Biochemist: A binder for this site on dTTP/UTP pyrophosphatase has to cover exposed leucine, tryptophan and phenylalanine side chains while accommodating the charged and polar groups around them.

The target sequence is: MDKIILASSSPRRRMLLRQIGIPFDIIVGSAEEKMEPSTLPWDLVIELSRQKAEDVARGLGKGYLVIGADTIVVHRNKILGKPKDMDDAYSMISVLQGDMHEVYTGITLIKTSDNIIKSGFEKTEVHMRELSPEIINAYIDTKEPMDKAGSYGIQGIGTLLIDKIHGDYNNVVGLPLKLLAALLGEIDIELFNYITFKSQECE

The starting minibinder, 72 residues long, is: MTAAEFRVKIGYKYMRGEDVEELKEELRKDPELRKALLKKLEDIVAKYEKSGVGSPQVLEFTKWLIELIKSL

Predicted complex (target, then binder):
């Protein structure tokens, strides 16, 4: 069976993949993330996920399955990245609060033995609660926003900001596991065949 | 507006299940936009069929838009 490589430095993606008990290694490429302001969000996350997977796959021989992923937040047709600083985080949460936004994640799989490439994306609607300036500042003081698109995380403390979602929770976290399973199925890979249960450890 | 800008506008409506009748009228009124857009969309389909690079979801949207243009 092919060795699974997660081409991501995201602790959240590592944790999500680990929670289903499949063995994998992490290899992160040198590709720079690029934001294209006039591009459809699904084109963007597919392309960026592909760049991450291809950069890692180029350094590998046969027998690998490389997973690339990219996640963006879209509010009123504008893509929101990570905040530059705490003032930027405040500005982002201020426009998101009391409103709906969308989270898009793209996944690209590369099977290095035969160079098969499969990609897909997932969209999830997220409704943020109305928030007072005091609550926004309190959340920012946790530092949780600083490494996240849209300046919030639905896991951890940021779960308190969210009213509801329509879609895949794991997509909002950063890795839609059902999409991953569907894409693997397109190349005749069943994730249940890879699941190994060890005591309290996953690779 | 350009074919790229049009594709962005109609793509958001498609993904959200929103009404596209106003955008269809813009296509009816602008043969050069239809021609440019159709070429862009056919290039996307050809790339996918030749190499498999892309996404079935993007292909579905692309084919939907091709059929929309042809129905005009």

How does it meet that surface?

Structural biologist: All structures and binding effects here are computed predictions, not experimental findings. In binder helix 1, R7, V8, Y12, M15 and R16 span a target patch that includes L40, W42, D43, N77 and E102. Binder loop residues V53 and S55 rest on target I117 and S119, while Q57 and F61 in helix 4 meet target F121 and W42. This design starts as the running best, on which each candidate is built and against which it is judged.

Biochemist: What's the binding outcome of V8L/Y12E?

Structural biologist: A large predicted reduction. In helix 1, V8 sits against target T39 and L40, and Y12 covers target L40, P41, V74 and N77. The candidate has no reliable bound pose. Putting a carboxylate on that mostly nonpolar surface may be costly, but the effects of the two mutations can't be separated.

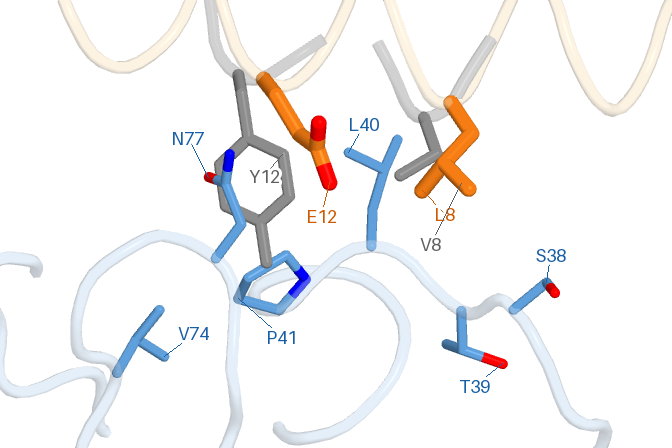
V8L/Y12E, with old side chains gray, new ones orange, and target residues including T39, L40, P41 and V74 blue. In every panel, a dashed line is a polar contact in that particular model; a bond that most other predictions lack is treated as absent in the text.

Biochemist: Would V8W disrupt binding to the target?

Structural biologist: Yes, predicted binding is badly disrupted. Valine fits against the target's loop at T39 and L40, whereas with tryptophan the binder can't be placed with confidence. The indole is probably too bulky for this spot.

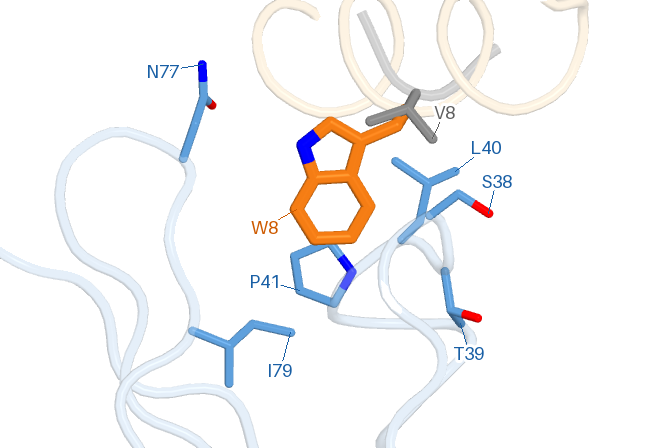
V8W beside target T39, L40, P41 and N77.

Biochemist: Might F61H make this a weaker binder?

Structural biologist: Yes, weaker in the prediction. From helix 4, histidine still touches target W42 as phenylalanine does, but binder Y12 loses contact with target L40. A smaller, more polar ring is likely a poorer partner for the tryptophan.

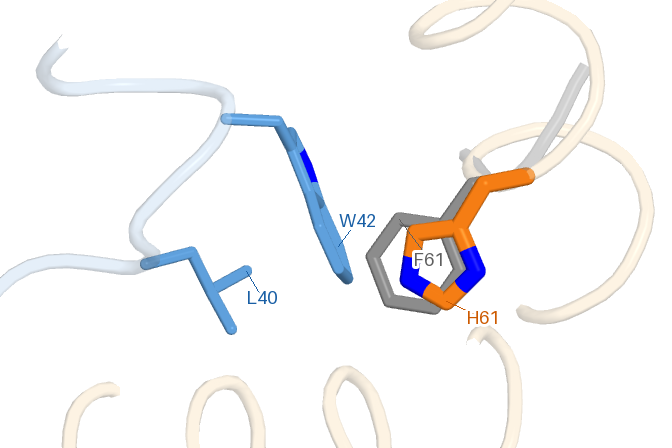
F61H with target L40 and W42.

Biochemist: I'm worried V8W/G11F might wreck binding. Should I be?

Structural biologist: Yes, binding is predicted to worsen greatly. G11, about a helical turn from V8, only grazes target L40 and W42. With both binder positions enlarged, no convincing pose emerges. V8W does that alone, so this says little about G11F.

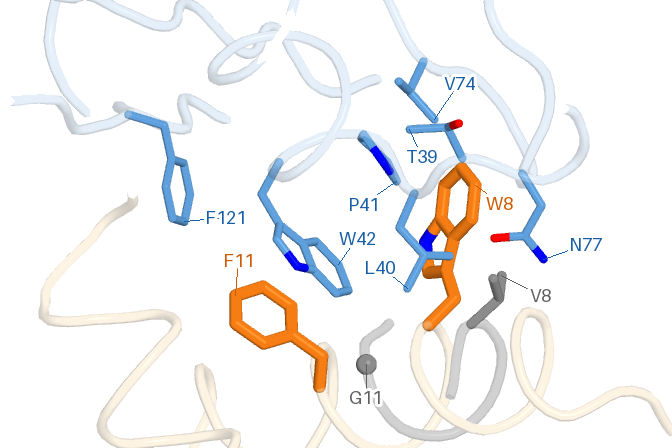
V8W/G11F near target T39, L40, W42 and F121.

Biochemist: Would you tag R7Y as better, worse or a tie?

Structural biologist: Worse, as modelled. R7 in helix 1 lies against target L40 and forms a salt bridge with target D43. Tyrosine keeps the packing and offers a hydrogen bond instead, which in this design seems not to make up for the charge pair.

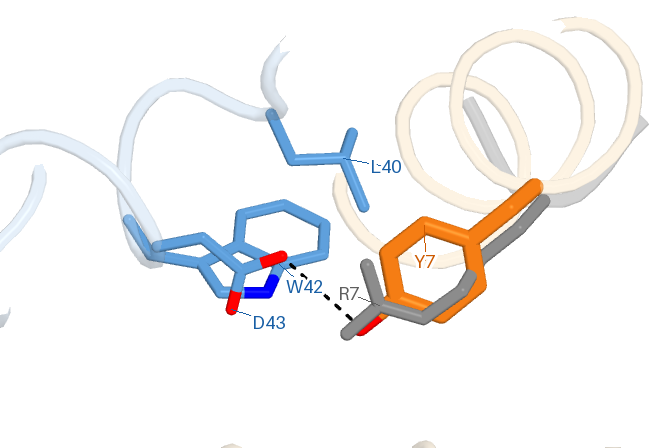
R7Y alongside target L40, W42 and D43.

Biochemist: If G11D/M15H were the only difference from the running best, would binding remain the same?

Structural biologist: No, it is expected to fall sharply. M15 in helix 1 nestles against target W42, F121 and K123, with a backbone hydrogen bond to that lysine. The candidate gives no trustworthy pose. Both mutations bring polar groups toward a hydrophobic patch, and either could be responsible.

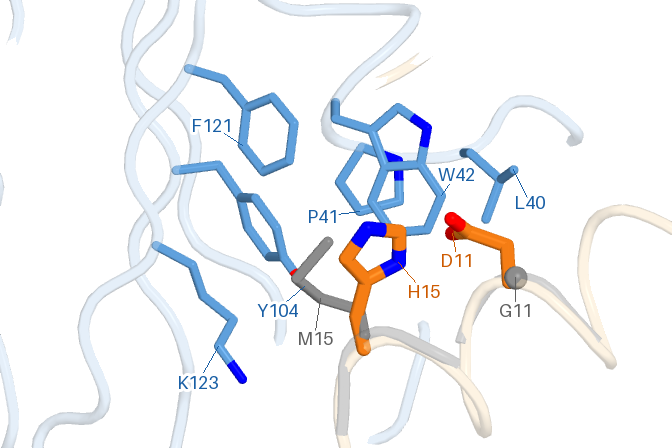
G11D/M15H laid onto the earlier design's pose, with target L40, W42, F121 and K123.

Biochemist: What does S55F do to binding?

Structural biologist: It brings a large computed reduction. The small loop serine rests on target S119, and with phenylalanine the binder's placement becomes uncertain. There may be too little room for a ring between the loop and the target's strand.

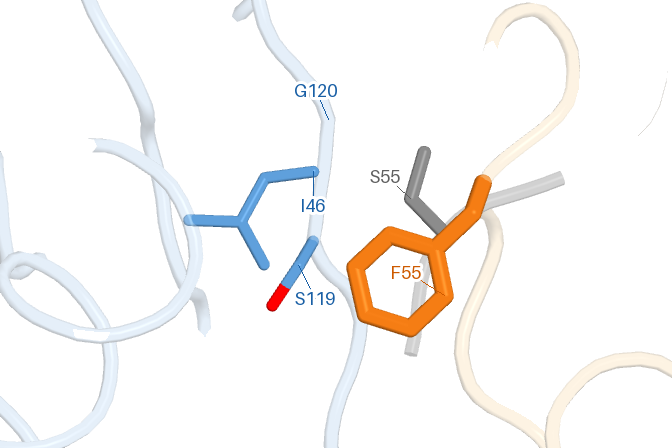
S55F near target I46, S119 and G120.

Biochemist: Would R7E disrupt binding?

Structural biologist: Yes, predicted binding suffers. Glutamate still reaches target L40, but the salt bridge to target D43 gives way to neighbouring negative charges, which presumably repel. Binder Y12 also slips off target L40.

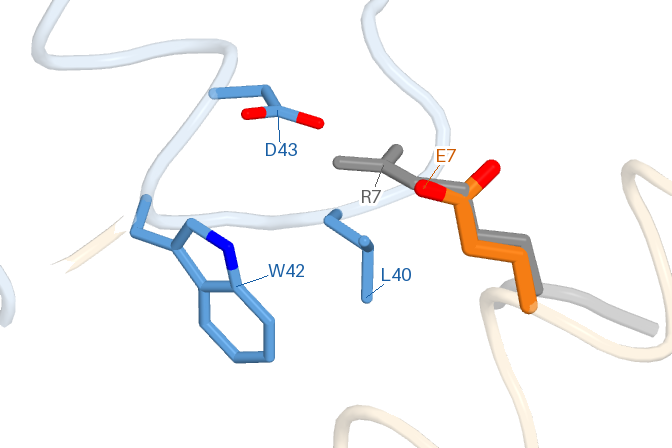
R7E with target L40, W42 and D43.

Biochemist: Could you tell me whether P56K makes a weaker binder?

Structural biologist: Not weaker; it is predicted to be stronger. Proline, at the start of helix 4, hardly reaches target S119 and E186, whereas lysine lies against that glutamate. Its length and complementary charge may both help, although no salt bridge appears. P56K is carried forward into the running best.

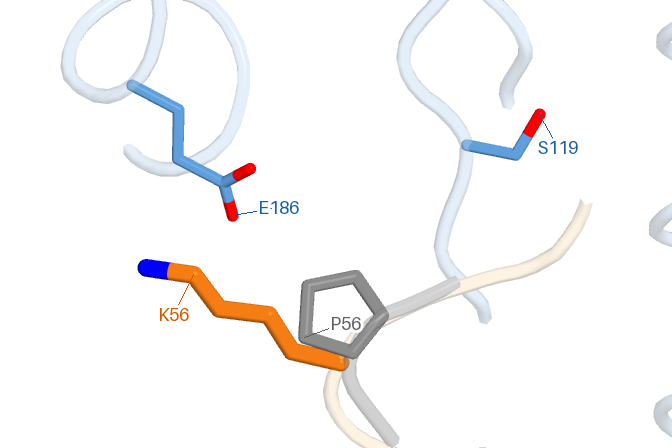
P56K beside target S119 and E186.

Biochemist: Should I worry that G11N might wreck binding?

Structural biologist: Yes, binding is predicted to worsen greatly. Asparagine presses on target L40 and W42, which glycine only brushes, and binder S55 gains a hydrogen bond to the backbone of target S119. Binder Y12, however, loses target L40. I infer that wedging a polar amide into this close, nonpolar space costs more than the added contacts return.

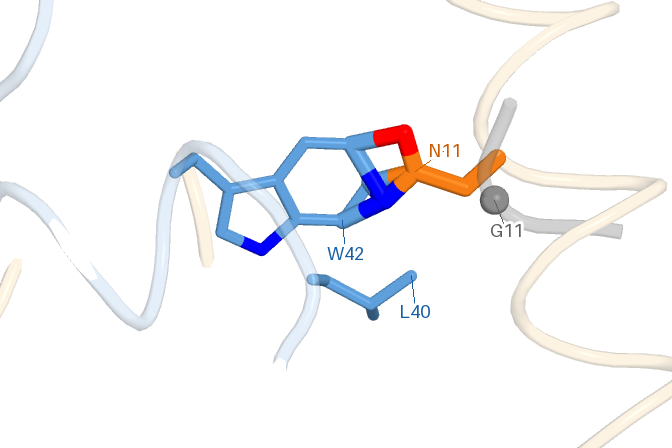
G11N with target L40 and W42.

Biochemist: Better, worse or a tie for R16Y?

Structural biologist: Far worse, by prediction. R16 in helix 1 hydrogen-bonds to target N77 and forms a salt bridge with target E102. Tyrosine touches and hydrogen-bonds to that glutamate, but gives up the charge pair and the asparagine link. Binder M15 also loses its backbone hydrogen bond to target K123. Arginine's charge and multiple donors seem to suit this polar edge.

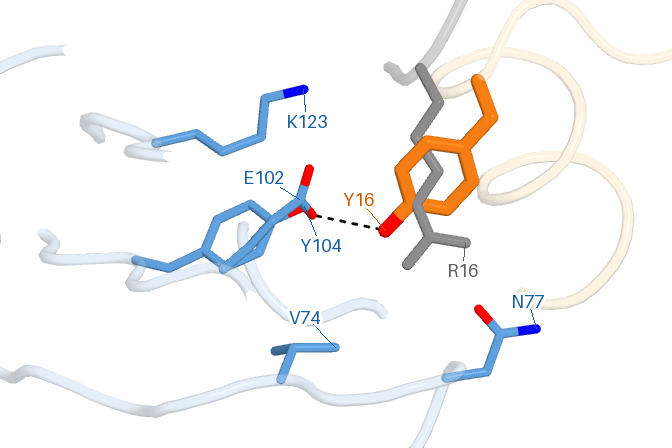
R16Y among target V74, N77, E102 and K123.

Biochemist: With G54D as the only difference, would binding remain the same?

Structural biologist: No, it is expected to increase. The loop glycine scarcely meets target S119. Aspartate makes backbone-to-backbone hydrogen bonds with target I117 and S119, and lies against target K118 in a salt bridge. Binder V53 gains contact with target R50, and binder S55 hydrogen-bonds to the backbone of target S119.

Fastening the loop to the strand apparently outweighs the nearby negative charge of target E186, along with binder Y12 leaving target L40 and binder M15 losing its backbone bond to target K123. G54D joins P56K in the running best.

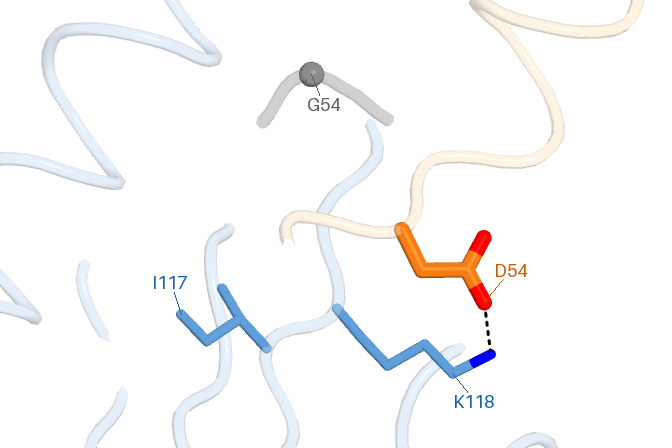
G54D with target I117 and K118, the old binder laid onto the new pose.

Biochemist: What's the outcome of Y12V?

Structural biologist: A large reduction in predicted binding. Tyrosine spans target P41, V74 and N77, while valine only skims target L40 and N77. Binder R16 also loses its hydrogen bond to target N77. Hydrophobicity alone seems insufficient without the ring's reach.

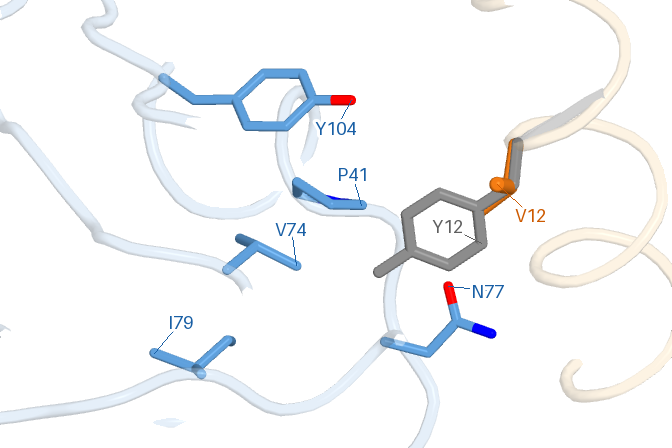
Y12V facing target P41, V74 and N77.

Biochemist: Would M15I/D54E disrupt binding?

Structural biologist: No, it enhances modelled binding. Isoleucine keeps methionine's packing against target W42, F121 and K123. In the loop, the longer glutamate forms its salt bridge with target R50 instead of K118, lies along target I117, K118 and S119, and no longer sits close to target E186. It keeps the backbone pairing with target S119 and hydrogen-bonds further to that serine, though the pairing with target I117 goes.

Binder V53 trades its packing on target R50 and I117 for a backbone hydrogen bond to target K118. The loop's contacts change most, but neither mutation is tested alone, so neither gets the credit. Both enter the running best.

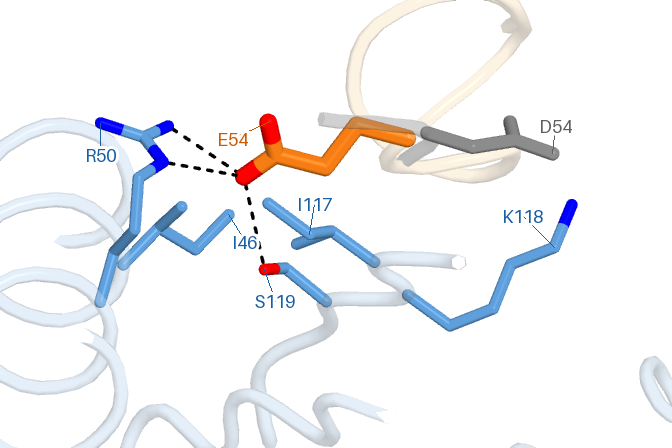
D54E with target R50, I117, K118 and S119.

Biochemist: I wonder whether V8Q makes the binder weaker.

Structural biologist: Yes, much weaker in the prediction. Glutamine loses valine's hold on target T39 and L40 and finds no stable partner. The pose shifts, with binder V53 losing its bond to target K118 and binder E54 leaving target R50 and I117. A compact nonpolar residue here probably helps seat the whole binder.

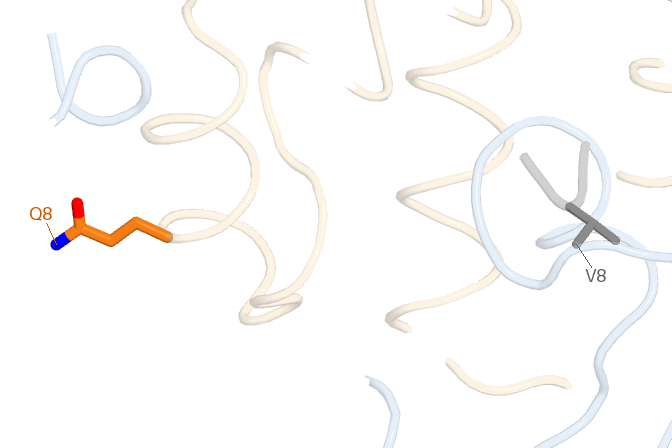
V8Q, with the old binder laid onto the new pose.

Biochemist: I'm worried about F61L. Should I be?

Structural biologist: Yes, binding is predicted to drop steeply. In the running best, F61 touches both target L40 and W42. Leucine retains only the tryptophan, and binder E54 loses its packing against target S119. Together with the histidine result, this suggests a need for a broad, nonpolar ring.

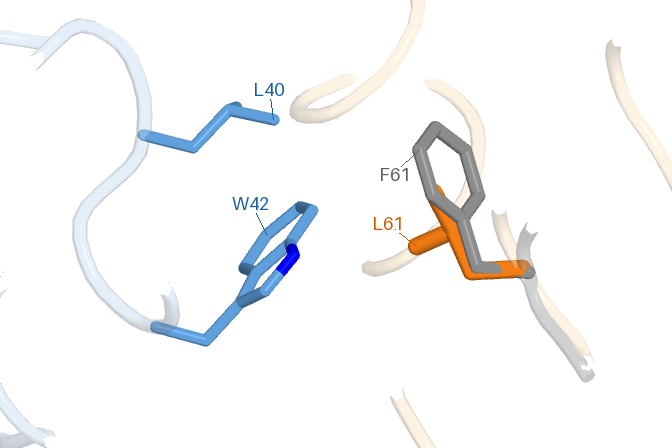
F61L beside target L40 and W42.

Biochemist: How would you tag R7Y on the present running best: better, worse or a tie?

Structural biologist: A predicted tie, so R7 stays. Tyrosine again keeps target L40 and replaces the salt bridge to target D43 with a hydrogen bond. This time binder Y12 regains target L40, and binder Y48 hydrogen-bonds to target D43 and touches target I46. Meanwhile, binder V53 loses its bond to target K118, and binder E54 loses target R50 and I117. The gains may offset the losses, so a mutation's cost can depend on the rest of the design.

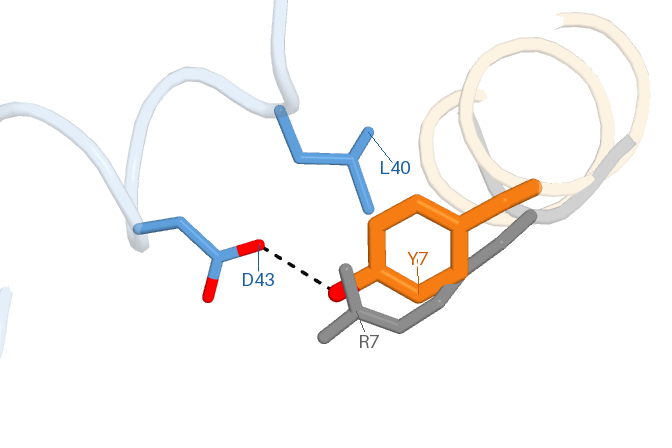
R7Y with target L40 and D43.

Biochemist: Which design comes out best overall?

Structural biologist: The one carrying M15I/G54E/P56K relative to the start. It is predicted to bind far better than the starting design, with a confidently modelled interface.

Its sequence is: MTAAEFRVKIGYKYIRGEDVEELKEELRKDPELRKALLKKLEDIVAKYEKSGVESKQVLEFTKWLIELIKSL

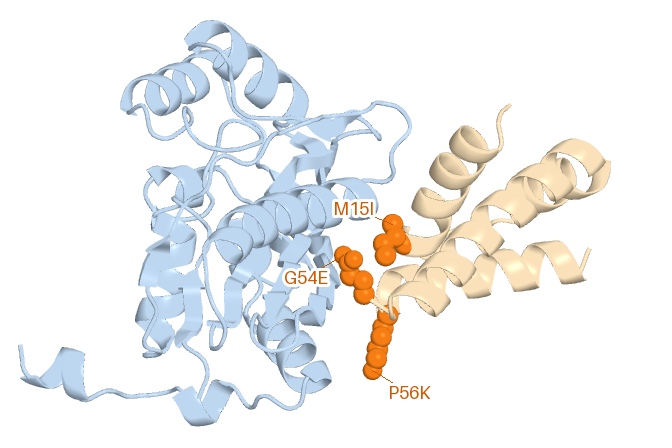
The whole final complex, with the target pale blue, the binder pale orange and side chains that differ from the start as orange spheres.

Biochemist: So what does this target want from a binder?

Structural biologist: The predictions favor closely fitted nonpolar contacts. Compact V8 suits target T39 and L40, aromatic Y12 reaches target P41 and V74, hydrophobic I15 meets target W42 and F121, and the ring of F61 covers target L40 and W42. Binder position 11 fares best as glycine.

Around that core, they favor complementary charges: binder R16 by target E102, binder K56 by target E186, and an acidic residue at binder position 54 that pairs with target R50 or K118 while its backbone bonds to the target's strand. Binder R7 suits target D43, although tyrosine matches it in the improved design.

They disfavor bulk at binder positions 8 and 55, polar side chains at 8 and 11, smaller replacements for the rings at 12 and 61, tyrosine at 16, and a negative charge facing target D43.